Scientist: What is the target?

Colleague: It is a deacylase from the Bacteroidota/Chlorobiota group, possibly just one domain of it. The site spans strands, loops and short helical stretches, mixing greasy side chains with charged ones.

Scientist: The target sequence is MPLKRLTYYLDEKKVKYRIQKHKTAFTSMEVAARTHTPGKKVAKTVIMIIDDEMKMVVLPSTHKIDFDHIREALGAGYARLATEVEFENKFPDCELGAMPPFGNLYDMDTIVSESLTEENEIVFDAGSHDEVMIMAYRDYEKLVKPLVLPVGVKMA

The starting design, a 67-residue minibinder, is DDREEDRKEIARLTARGFELFARWLAKGGKDLTDPDYREARQIVYELRVMMTEPNPAAIDLMSRVLG

Co-folded model of the target and the binder:
């Protein structure tokens, strides 16, 4: 079952979405393969600490976090990956690591990769390692109102 | 080569993760607060963030630690 916090929110906002089940996958590139989705459309949710604030950073499966670029773009003193221990209690209704890119549902700022803004639809984990949600990027952006930055470097 | 550097780092993290997980199993593999287990989970999180291409050993580690 997809995450109720997310589906109730989207249903209340009357936003269209689809749910797709897949075999358990622990990486976004596996999700892309198992759902037959181009990797550039599959978003991974990364929890970072940026100047002592925990933030959700969202980028395509095909990209690697560019820590220096994020730090420079935000004028931050430092940026690092949060530890799992630091965020394990922030998402009580998700399987850890399968958090959807909706920081606004968890009182957390969301930063999204510029590259995802180029997609008509995006795909992301829906609270478990065996389900994804598909929705229009335009609807995602209107709901979440993320800060759009070039947070990643495309690999290959 | 940035991709070659990433592959080396993924290999190092994967090997370390297997070492920690094996040590945890040798202690009974039940205490989820054990530092070896916690560090293995952190390695898995880092691998999931950085990987952009298949790596069977890393995926195997993830399945063992998270499964």
């Amino acid at each position: 079952m997809p995450l109720k916090r997310l589906t109730y929110y989207l249903d209340e906002k009357k936003v269209k979405y689809r749910i797709q089940k897949h075999k358990t996958a622990f990486t976004s590139m596996e999700v892309a393969a198992r759902t037959h989705t181009p990797g550039k459309k599959v978003a991974k949710t990364v929890i970072m600490i940026i100047d002592d604030e925990m933030k959700m950073v969202v980028l395509p499966s095909t990209h690697k976090i560019d820590f220096d670029h994020i730090r420079e773009a935000l004028g931050a003193g430092y940026a690092r990956l949060a530890t799992e221990v630091e965020f394990e209690n922030k998402f009580p209704d998700c399987e850890l690591g399968a958090m959807p890119p909706f920081g606004n549902l968890y009182d957390m700022d969301t930063i999204v990769s510029e590259s995802l803004t180029e997609e008509n639809e995006i795909v992301f984990d829906a609270g478990s390692h065996d389900e994804v949600m598909i929705m229009a990027y335009r609807d995602y952006e209107k709901l979440v109102k993320p800060l759009v930055l070039p947070v990643g470097v495309k690999m290959a | 080569d940035d991709r070659e550097e990433d592959r080396k780092e993924i290999a190092r993290l994967t090997a370390r993760g297997f070492e920690l997980f094996a040590r945890w199993l040798a202690k009974g593999g039940k205490d989820l607060t054990d530092p070896d287990y916690r560090e293995a989970r952190q390695i898995v999180y880092e691998l999931r963030v950085m990987m952009t291409e298949p790596n069977p050993a890393a995926i195997d580690l993830m399945s063992r630690v998270l499964g």

How does it sit?

Colleague: Its second helix runs across the site, with the first and third helices touching the edges. All structures and binding outcomes here come from computation, not from measurement.

Scientist: What happens with Y45R, in the binder's second helix?

Colleague: The mutant is far less likely to bind, by the model. Tyr45 packs against the target's Leu81 and Phe87 and hydrogen-bonds to the backbone of Ile47. With arginine, no reliable complex emerges. A charged, flexible chain is probably a poor substitute for a ring that fits greasy surroundings and also supplies a hydroxyl.

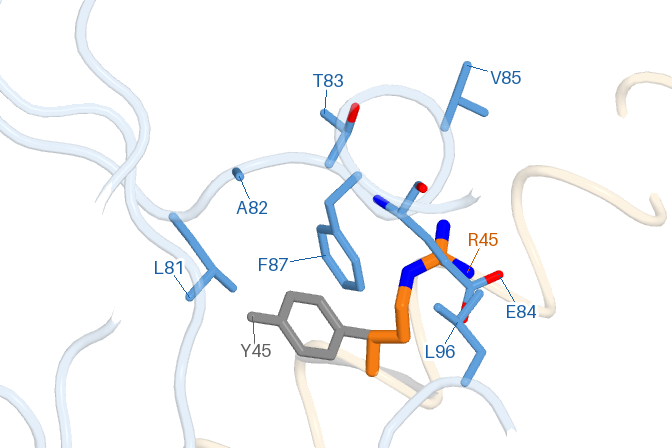
Y45R laid onto the earlier pose near the target's Leu81, Phe87 and Leu96, with the old side chain gray, the new one orange and target residues blue. Here and below, any dashes link polar atoms that lie close in one sampled model; the discussion ignores those that don't recur across predictions.

Scientist: And D6A, in the first helix?

Colleague: Predicted binding is about the same. Asp6 lies against the target's Lys64 and forms a salt bridge with it, whereas alanine only grazes Met155. The binder's Asp2 and Met51 pick up contacts with Met155 and Thr27, respectively. Either these compensate or the salt bridge is worth little, as is common near water.

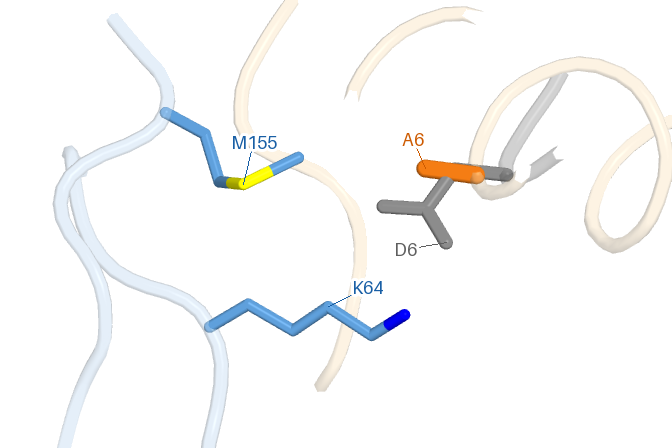
D6A beside the target's Lys64 and Met155.

Scientist: R23E reverses a charge on that helix. What does it do?

Colleague: The model sees essentially no difference. Neither arginine nor glutamate keeps up any contact with the target, which presumably explains the indifference.

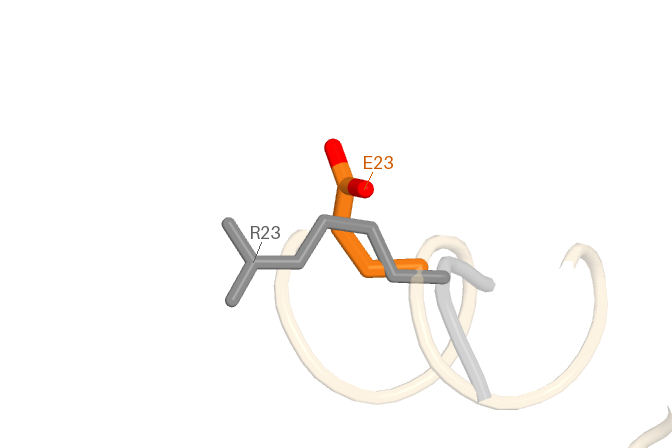
R23E, with no target residue close enough to draw.

Scientist: What about Q42H, in the second helix?

Colleague: Predicted binding is weaker. Gln42 rests on the target's Thr83 and hydrogen-bonds to the backbone of Glu84. Histidine keeps the packing but loses the bond, perhaps because its rigid ring cannot place a polar atom where the amide does.

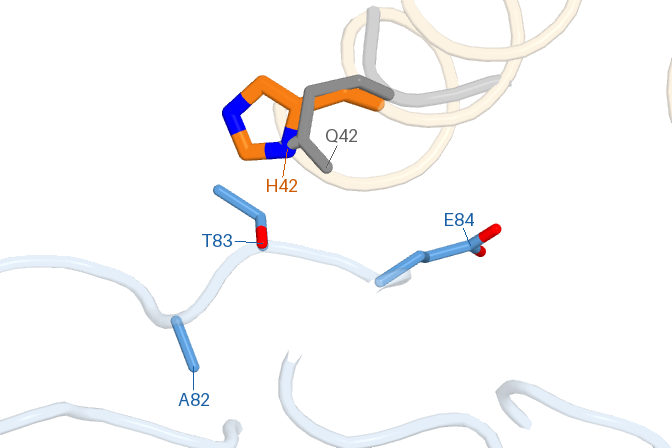
Q42H near the target's Ala82, Thr83 and Glu84.

Scientist: How does R3K fare, near the binder's N-terminus?

Colleague: It leaves predicted binding much as it was. Arg3 packs on the target's Met155, and lysine does too, adding a hydrogen bond to that residue's backbone. Both are long and positive, and a bond so near the chain ends may count for little. The starting design remains the running best.

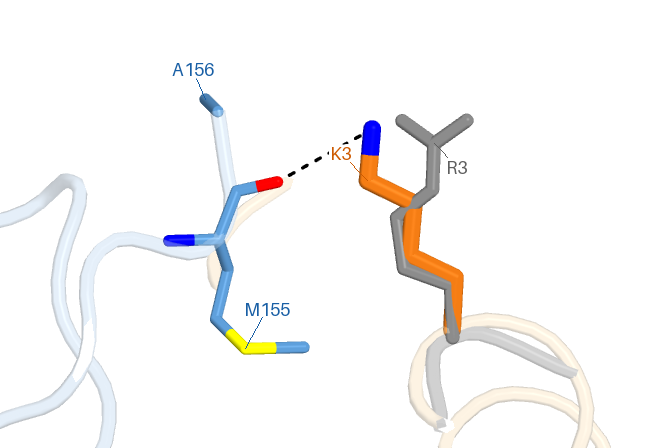
R3K beside the target's Met155 and Ala156.

Scientist: And M62H, in the third helix?

Colleague: This mutant is less likely to bind, by the model. Histidine touches the target's Phe26 and Thr27, just as methionine does. Elsewhere, the binder's Met51 gains a backbone hydrogen bond to Lys44, but Tyr45 loses Leu81 and Arg48 lets go of Gly97. A polar ring may suit Phe26 poorly and unsettle the neighboring helix.

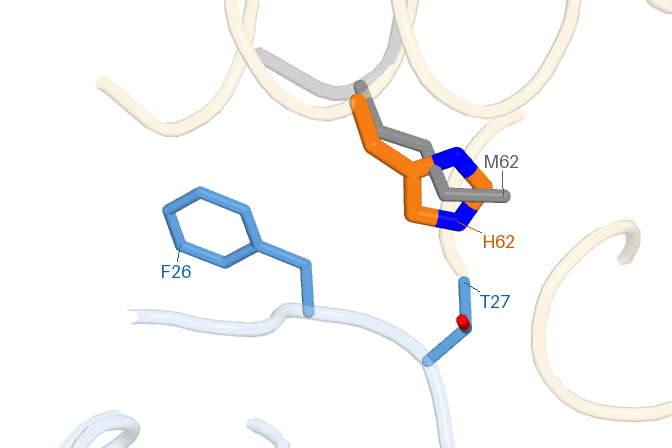
M62H against the target's Phe26 and Thr27.

Scientist: Back at position 42, what does Q42E give?

Colleague: Weaker predicted binding. Glutamate keeps glutamine's contact with the target's Thr83 and its bond to the Glu84 backbone, while also packing on Glu84 and bonding to the Val85 backbone. Those contacts don't explain the decline. One possibility is the cost of bringing a negative charge close to Glu84.

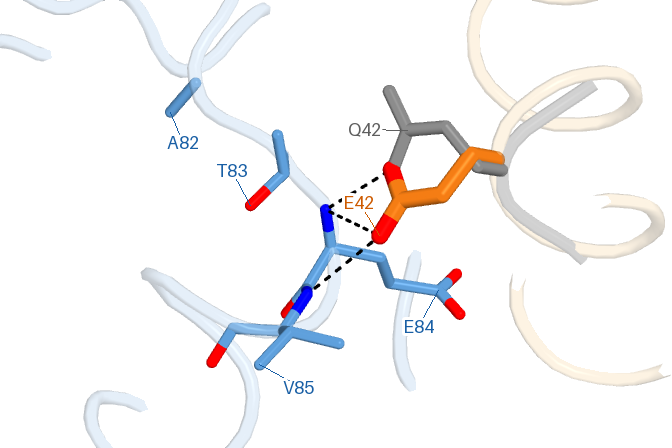
Q42E among the target's Thr83, Glu84 and Val85.

Scientist: What of P54I, in the loop before the third helix?

Colleague: Predicted binding is much weaker. Pro54 sits against the target's Met29, and with isoleucine the model finds no dependable placement for the binder. Isoleucine is greasy enough to pair with methionine, so I suspect that proline's ring matters for holding the loop in shape.

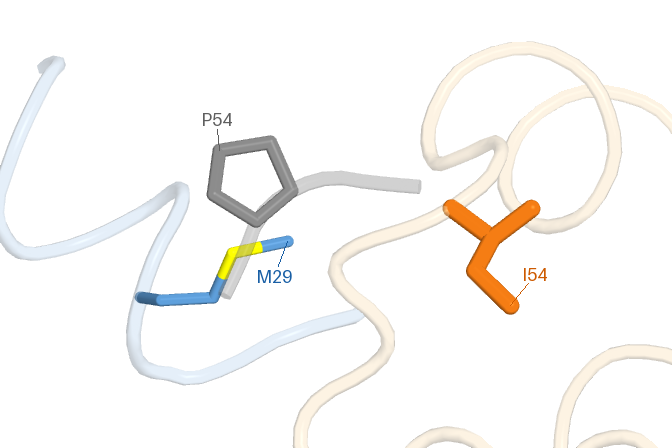
P54I laid onto the earlier pose, next to the target's Met29.

Scientist: How about M62R?

Colleague: By the model, it is far less likely to bind. Where methionine packs on the target's Phe26 and Thr27, arginine yields no trustworthy arrangement of the complex. Its length and charge probably fit badly in a spot that calls for nonpolar packing.

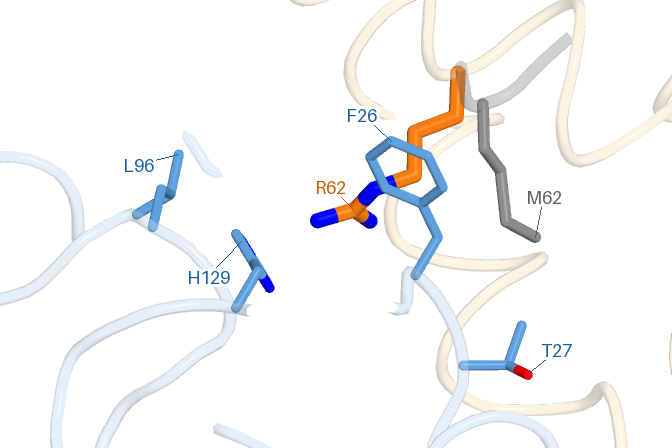
M62R with the target's Phe26, Thr27, Leu96 and His129.

Scientist: And M62I, at the same position?

Colleague: Predicted binding is stronger, and this becomes the running best. Isoleucine keeps the target's Phe26 but gives up Thr27, and the binder's Tyr45 loses its contact with Leu81. The gain therefore isn't a matter of touching more. A compact, stiffer hydrophobic side chain may simply fit Phe26 better.

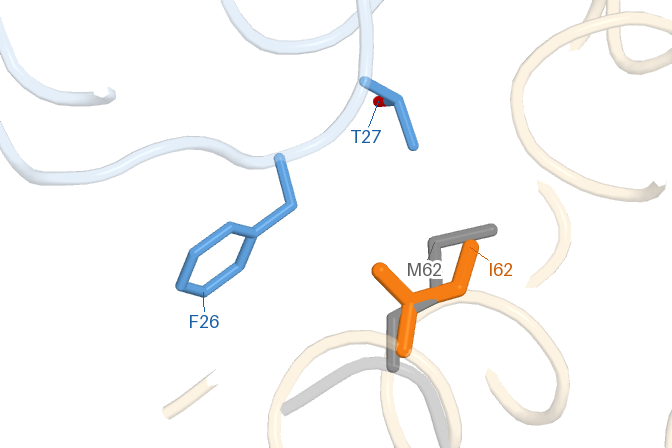
M62I near the target's Phe26 and Thr27.

Scientist: With that carried forward, what does R41Y do in the second helix?

Colleague: It weakens predicted binding. Arg41 packs on the target's Glu84 and forms a salt bridge with it. Tyrosine still touches Glu84 and reaches Leu96, while the binder's Tyr45 regains Leu81, but the charge pairing is gone. That pairing seems to be worth more than the added packing.

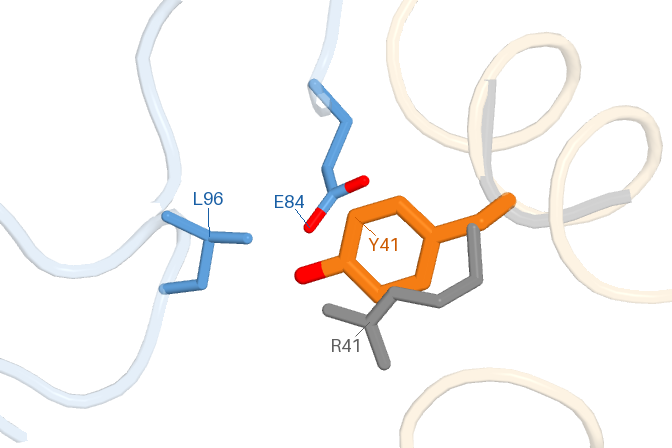
R41Y beside the target's Glu84 and Leu96.

Scientist: What happens with I62L?

Colleague: The mutant is less likely to bind than the running best, by the model. Both isomers pack on the target's Phe26, and the binder's Met51 even gains Thr27, so the contacts offer no explanation. Shape might, since isoleucine branches right next to the backbone and leucine one carbon farther out.

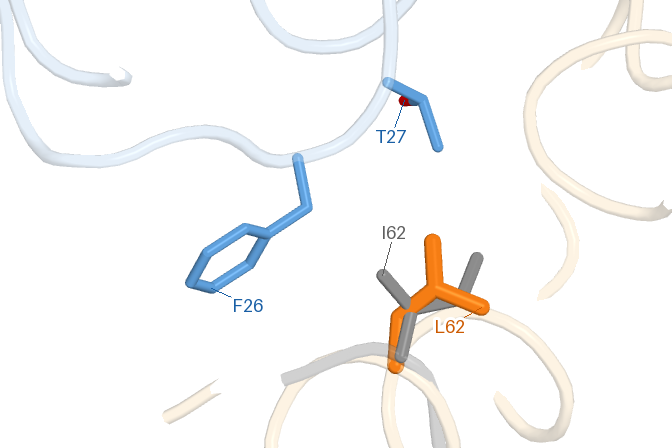
I62L near the target's Phe26 and Thr27.

Scientist: And R48M, in the second helix?

Colleague: Predicted binding comes out stronger, so it joins M62I in the running best. Arg48 packs on the target's Gly97 and hydrogen-bonds to the backbones of Phe26 and Gly97. Methionine keeps only the packing. Meanwhile the binder's Tyr45 gains Leu81 and Leu96, Arg3 touches Met155, and Arg41 loses its packing on Glu84. A slim, neutral chain may avoid the cost of partly burying a charge and let Tyr45 settle in.

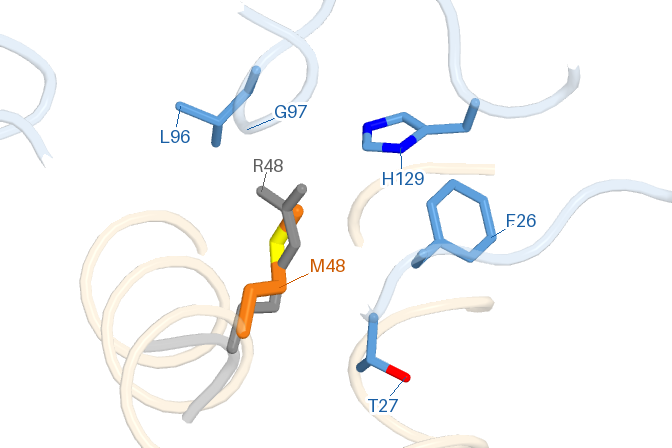
R48M among the target's Phe26, Thr27, Leu96, Gly97 and His129.

Scientist: What does Q42Y do on that background?

Colleague: It makes the design less likely to bind, by the model. Like histidine, tyrosine keeps the target's Thr83 but drops the hydrogen bond to the Glu84 backbone. Taken with the glutamate mutant, this suggests the position needs both that bond and a neutral side chain.

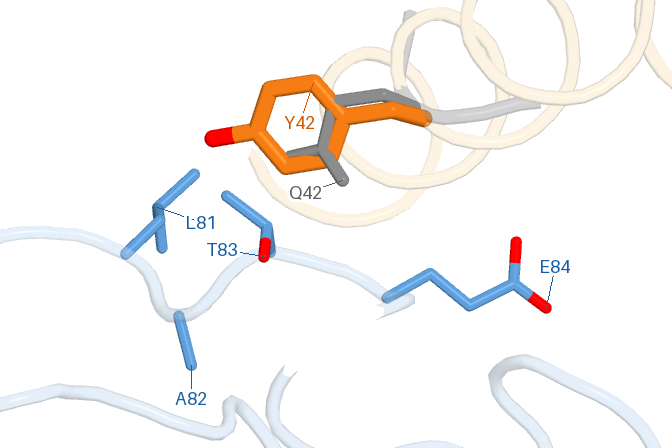
Q42Y near the target's Leu81, Ala82, Thr83 and Glu84.

Scientist: How does I59M fare, in the third helix?

Colleague: Predicted binding hardly moves. Isoleucine and methionine both lie against the target's Met29 and Glu30, so this spot appears to accept either hydrophobic shape. The running best keeps Ile59.

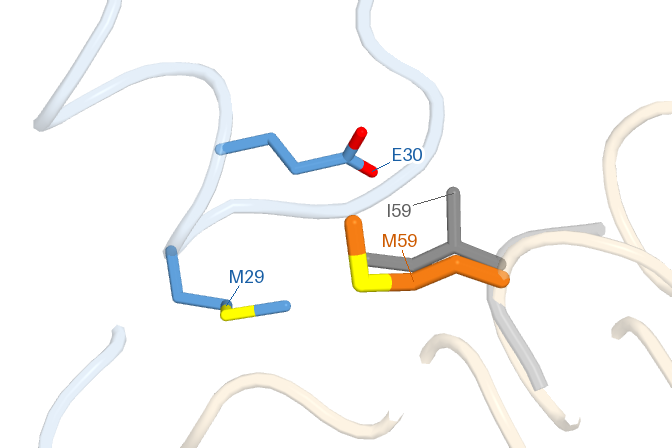
I59M against the target's Met29 and Glu30.

Scientist: And M51F, in the loop after the second helix?

Colleague: The mutant is more likely to bind, by the model, and becomes the running best. Met51 packs on the target's Thr27, whereas phenylalanine merely brushes Lys44. The gains appear elsewhere: the binder's Met50 now packs on Phe67 and Leu81, and Gln42 bonds to the Ala82 backbone, although Val49 loses Leu81. The ring probably acts indirectly, reshaping the loop so that Met50 meets a hydrophobic patch.

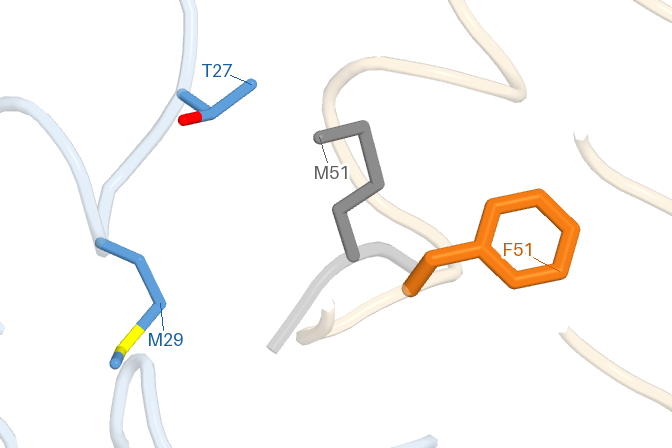
M51F near the target's Thr27 and Met29.

Scientist: What about M48D?

Colleague: Predicted binding is far weaker. Aspartate touches the target's Thr27 in place of Gly97. The binder's Val49 regains Leu81, but Gln42 loses its bond to Ala82, Tyr45 loses Leu96 and Ile59 loses Glu30. A short, charged side chain likely leaves methionine's space unfilled and is costly to strip of water.

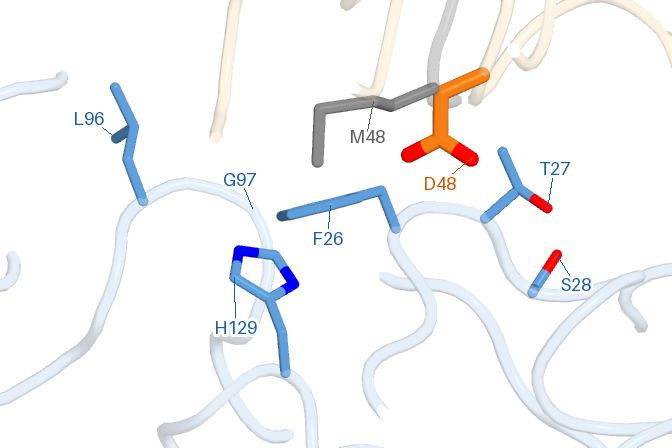
M48D with the target's Phe26, Thr27, Leu96 and Gly97.

Scientist: And I62V?

Colleague: The model rates it about level with the running best, which keeps isoleucine. Valine still packs on the target's Phe26, while the binder's Met48 shifts from Gly97 to Phe26 and Leu96. Valine shares isoleucine's branching at the beta carbon, which supports the idea that this shape matters more than length.

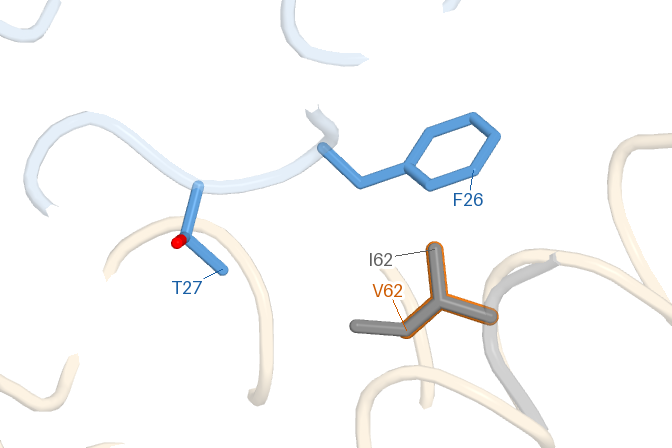
I62V near the target's Phe26 and Thr27.

Scientist: What does M48Y give?

Colleague: A design far less likely to bind, by the model. Tyrosine keeps the target's Gly97, hydrogen-bonds to its backbone and adds Thr27. Yet the binder's Met50 comes away from Phe67 and Leu81 and Gln42 loses its bond to Ala82, even as Val49 returns to Leu81. The bulky ring may push the helix out of position, trading wider packing for local contacts.

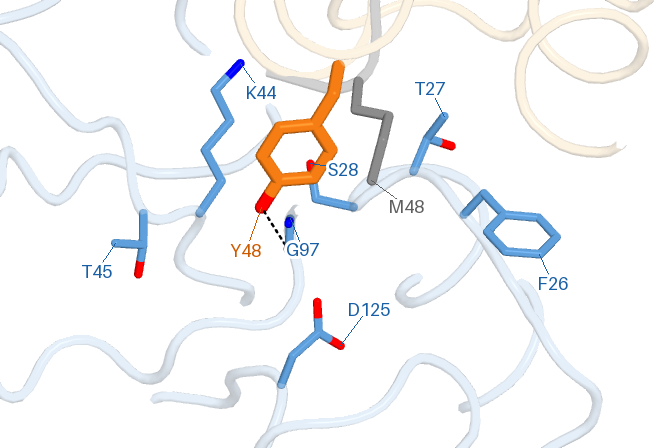
M48Y among the target's Phe26, Thr27, Lys44, Thr45 and Gly97.

Scientist: Which design is best overall?

Colleague: The one carrying R48M/M51F/M62I. Its predicted binding is much stronger than the starting design's, and the model is confident about its interface. Its sequence is DDREEDRKEIARLTARGFELFARWLAKGGKDLTDPDYREARQIVYELMVMFTEPNPAAIDLISRVLG

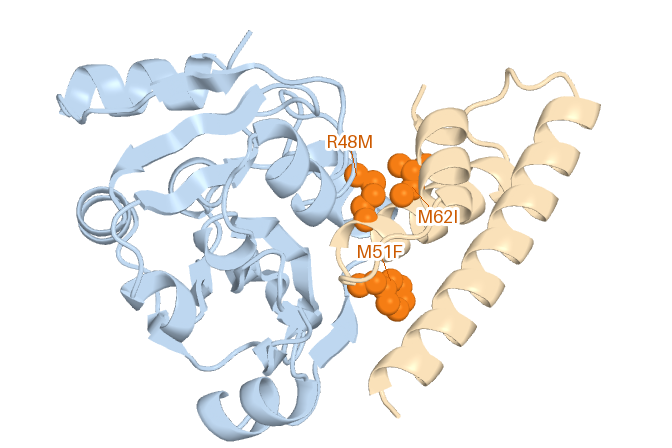
The final complex, with the target pale blue, the binder pale orange and the side chains that differ from the start as orange spheres.

Scientist: So what does this target want from a binder?

Colleague: The predictions favor an interface built around the second helix. The binder's Tyr45 lies among the target's Leu81, Phe87, Leu96 and Gly97 and bonds to the Ile47 backbone. Position 48 does best with slim, neutral methionine against Gly97. Position 42 suits glutamine, which bonds to the backbones of Ala82 and Glu84, and position 41 suits arginine, paired with Glu84. The binder's Arg38 also pairs with Glu88 and its Val49 backbone bonds to Lys44, though neither position is varied here.

In the loop, the predictions favor proline at 54 and phenylalanine at 51, with Met50 reaching the target's Ile65, Phe67 and Leu81. On the third helix, they favor beta-branched isoleucine or valine at 62, against Phe26. Positions 3, 6, 23 and 59 tolerate the substitutions tried.

They argue against charge at 45, 48 or 62, a ring or an acid at 42, a bulky ring at 48, and giving up the positive charge at 41. Added contacts alone are a poor guide, since a side chain can gain partners while its neighbors lose theirs.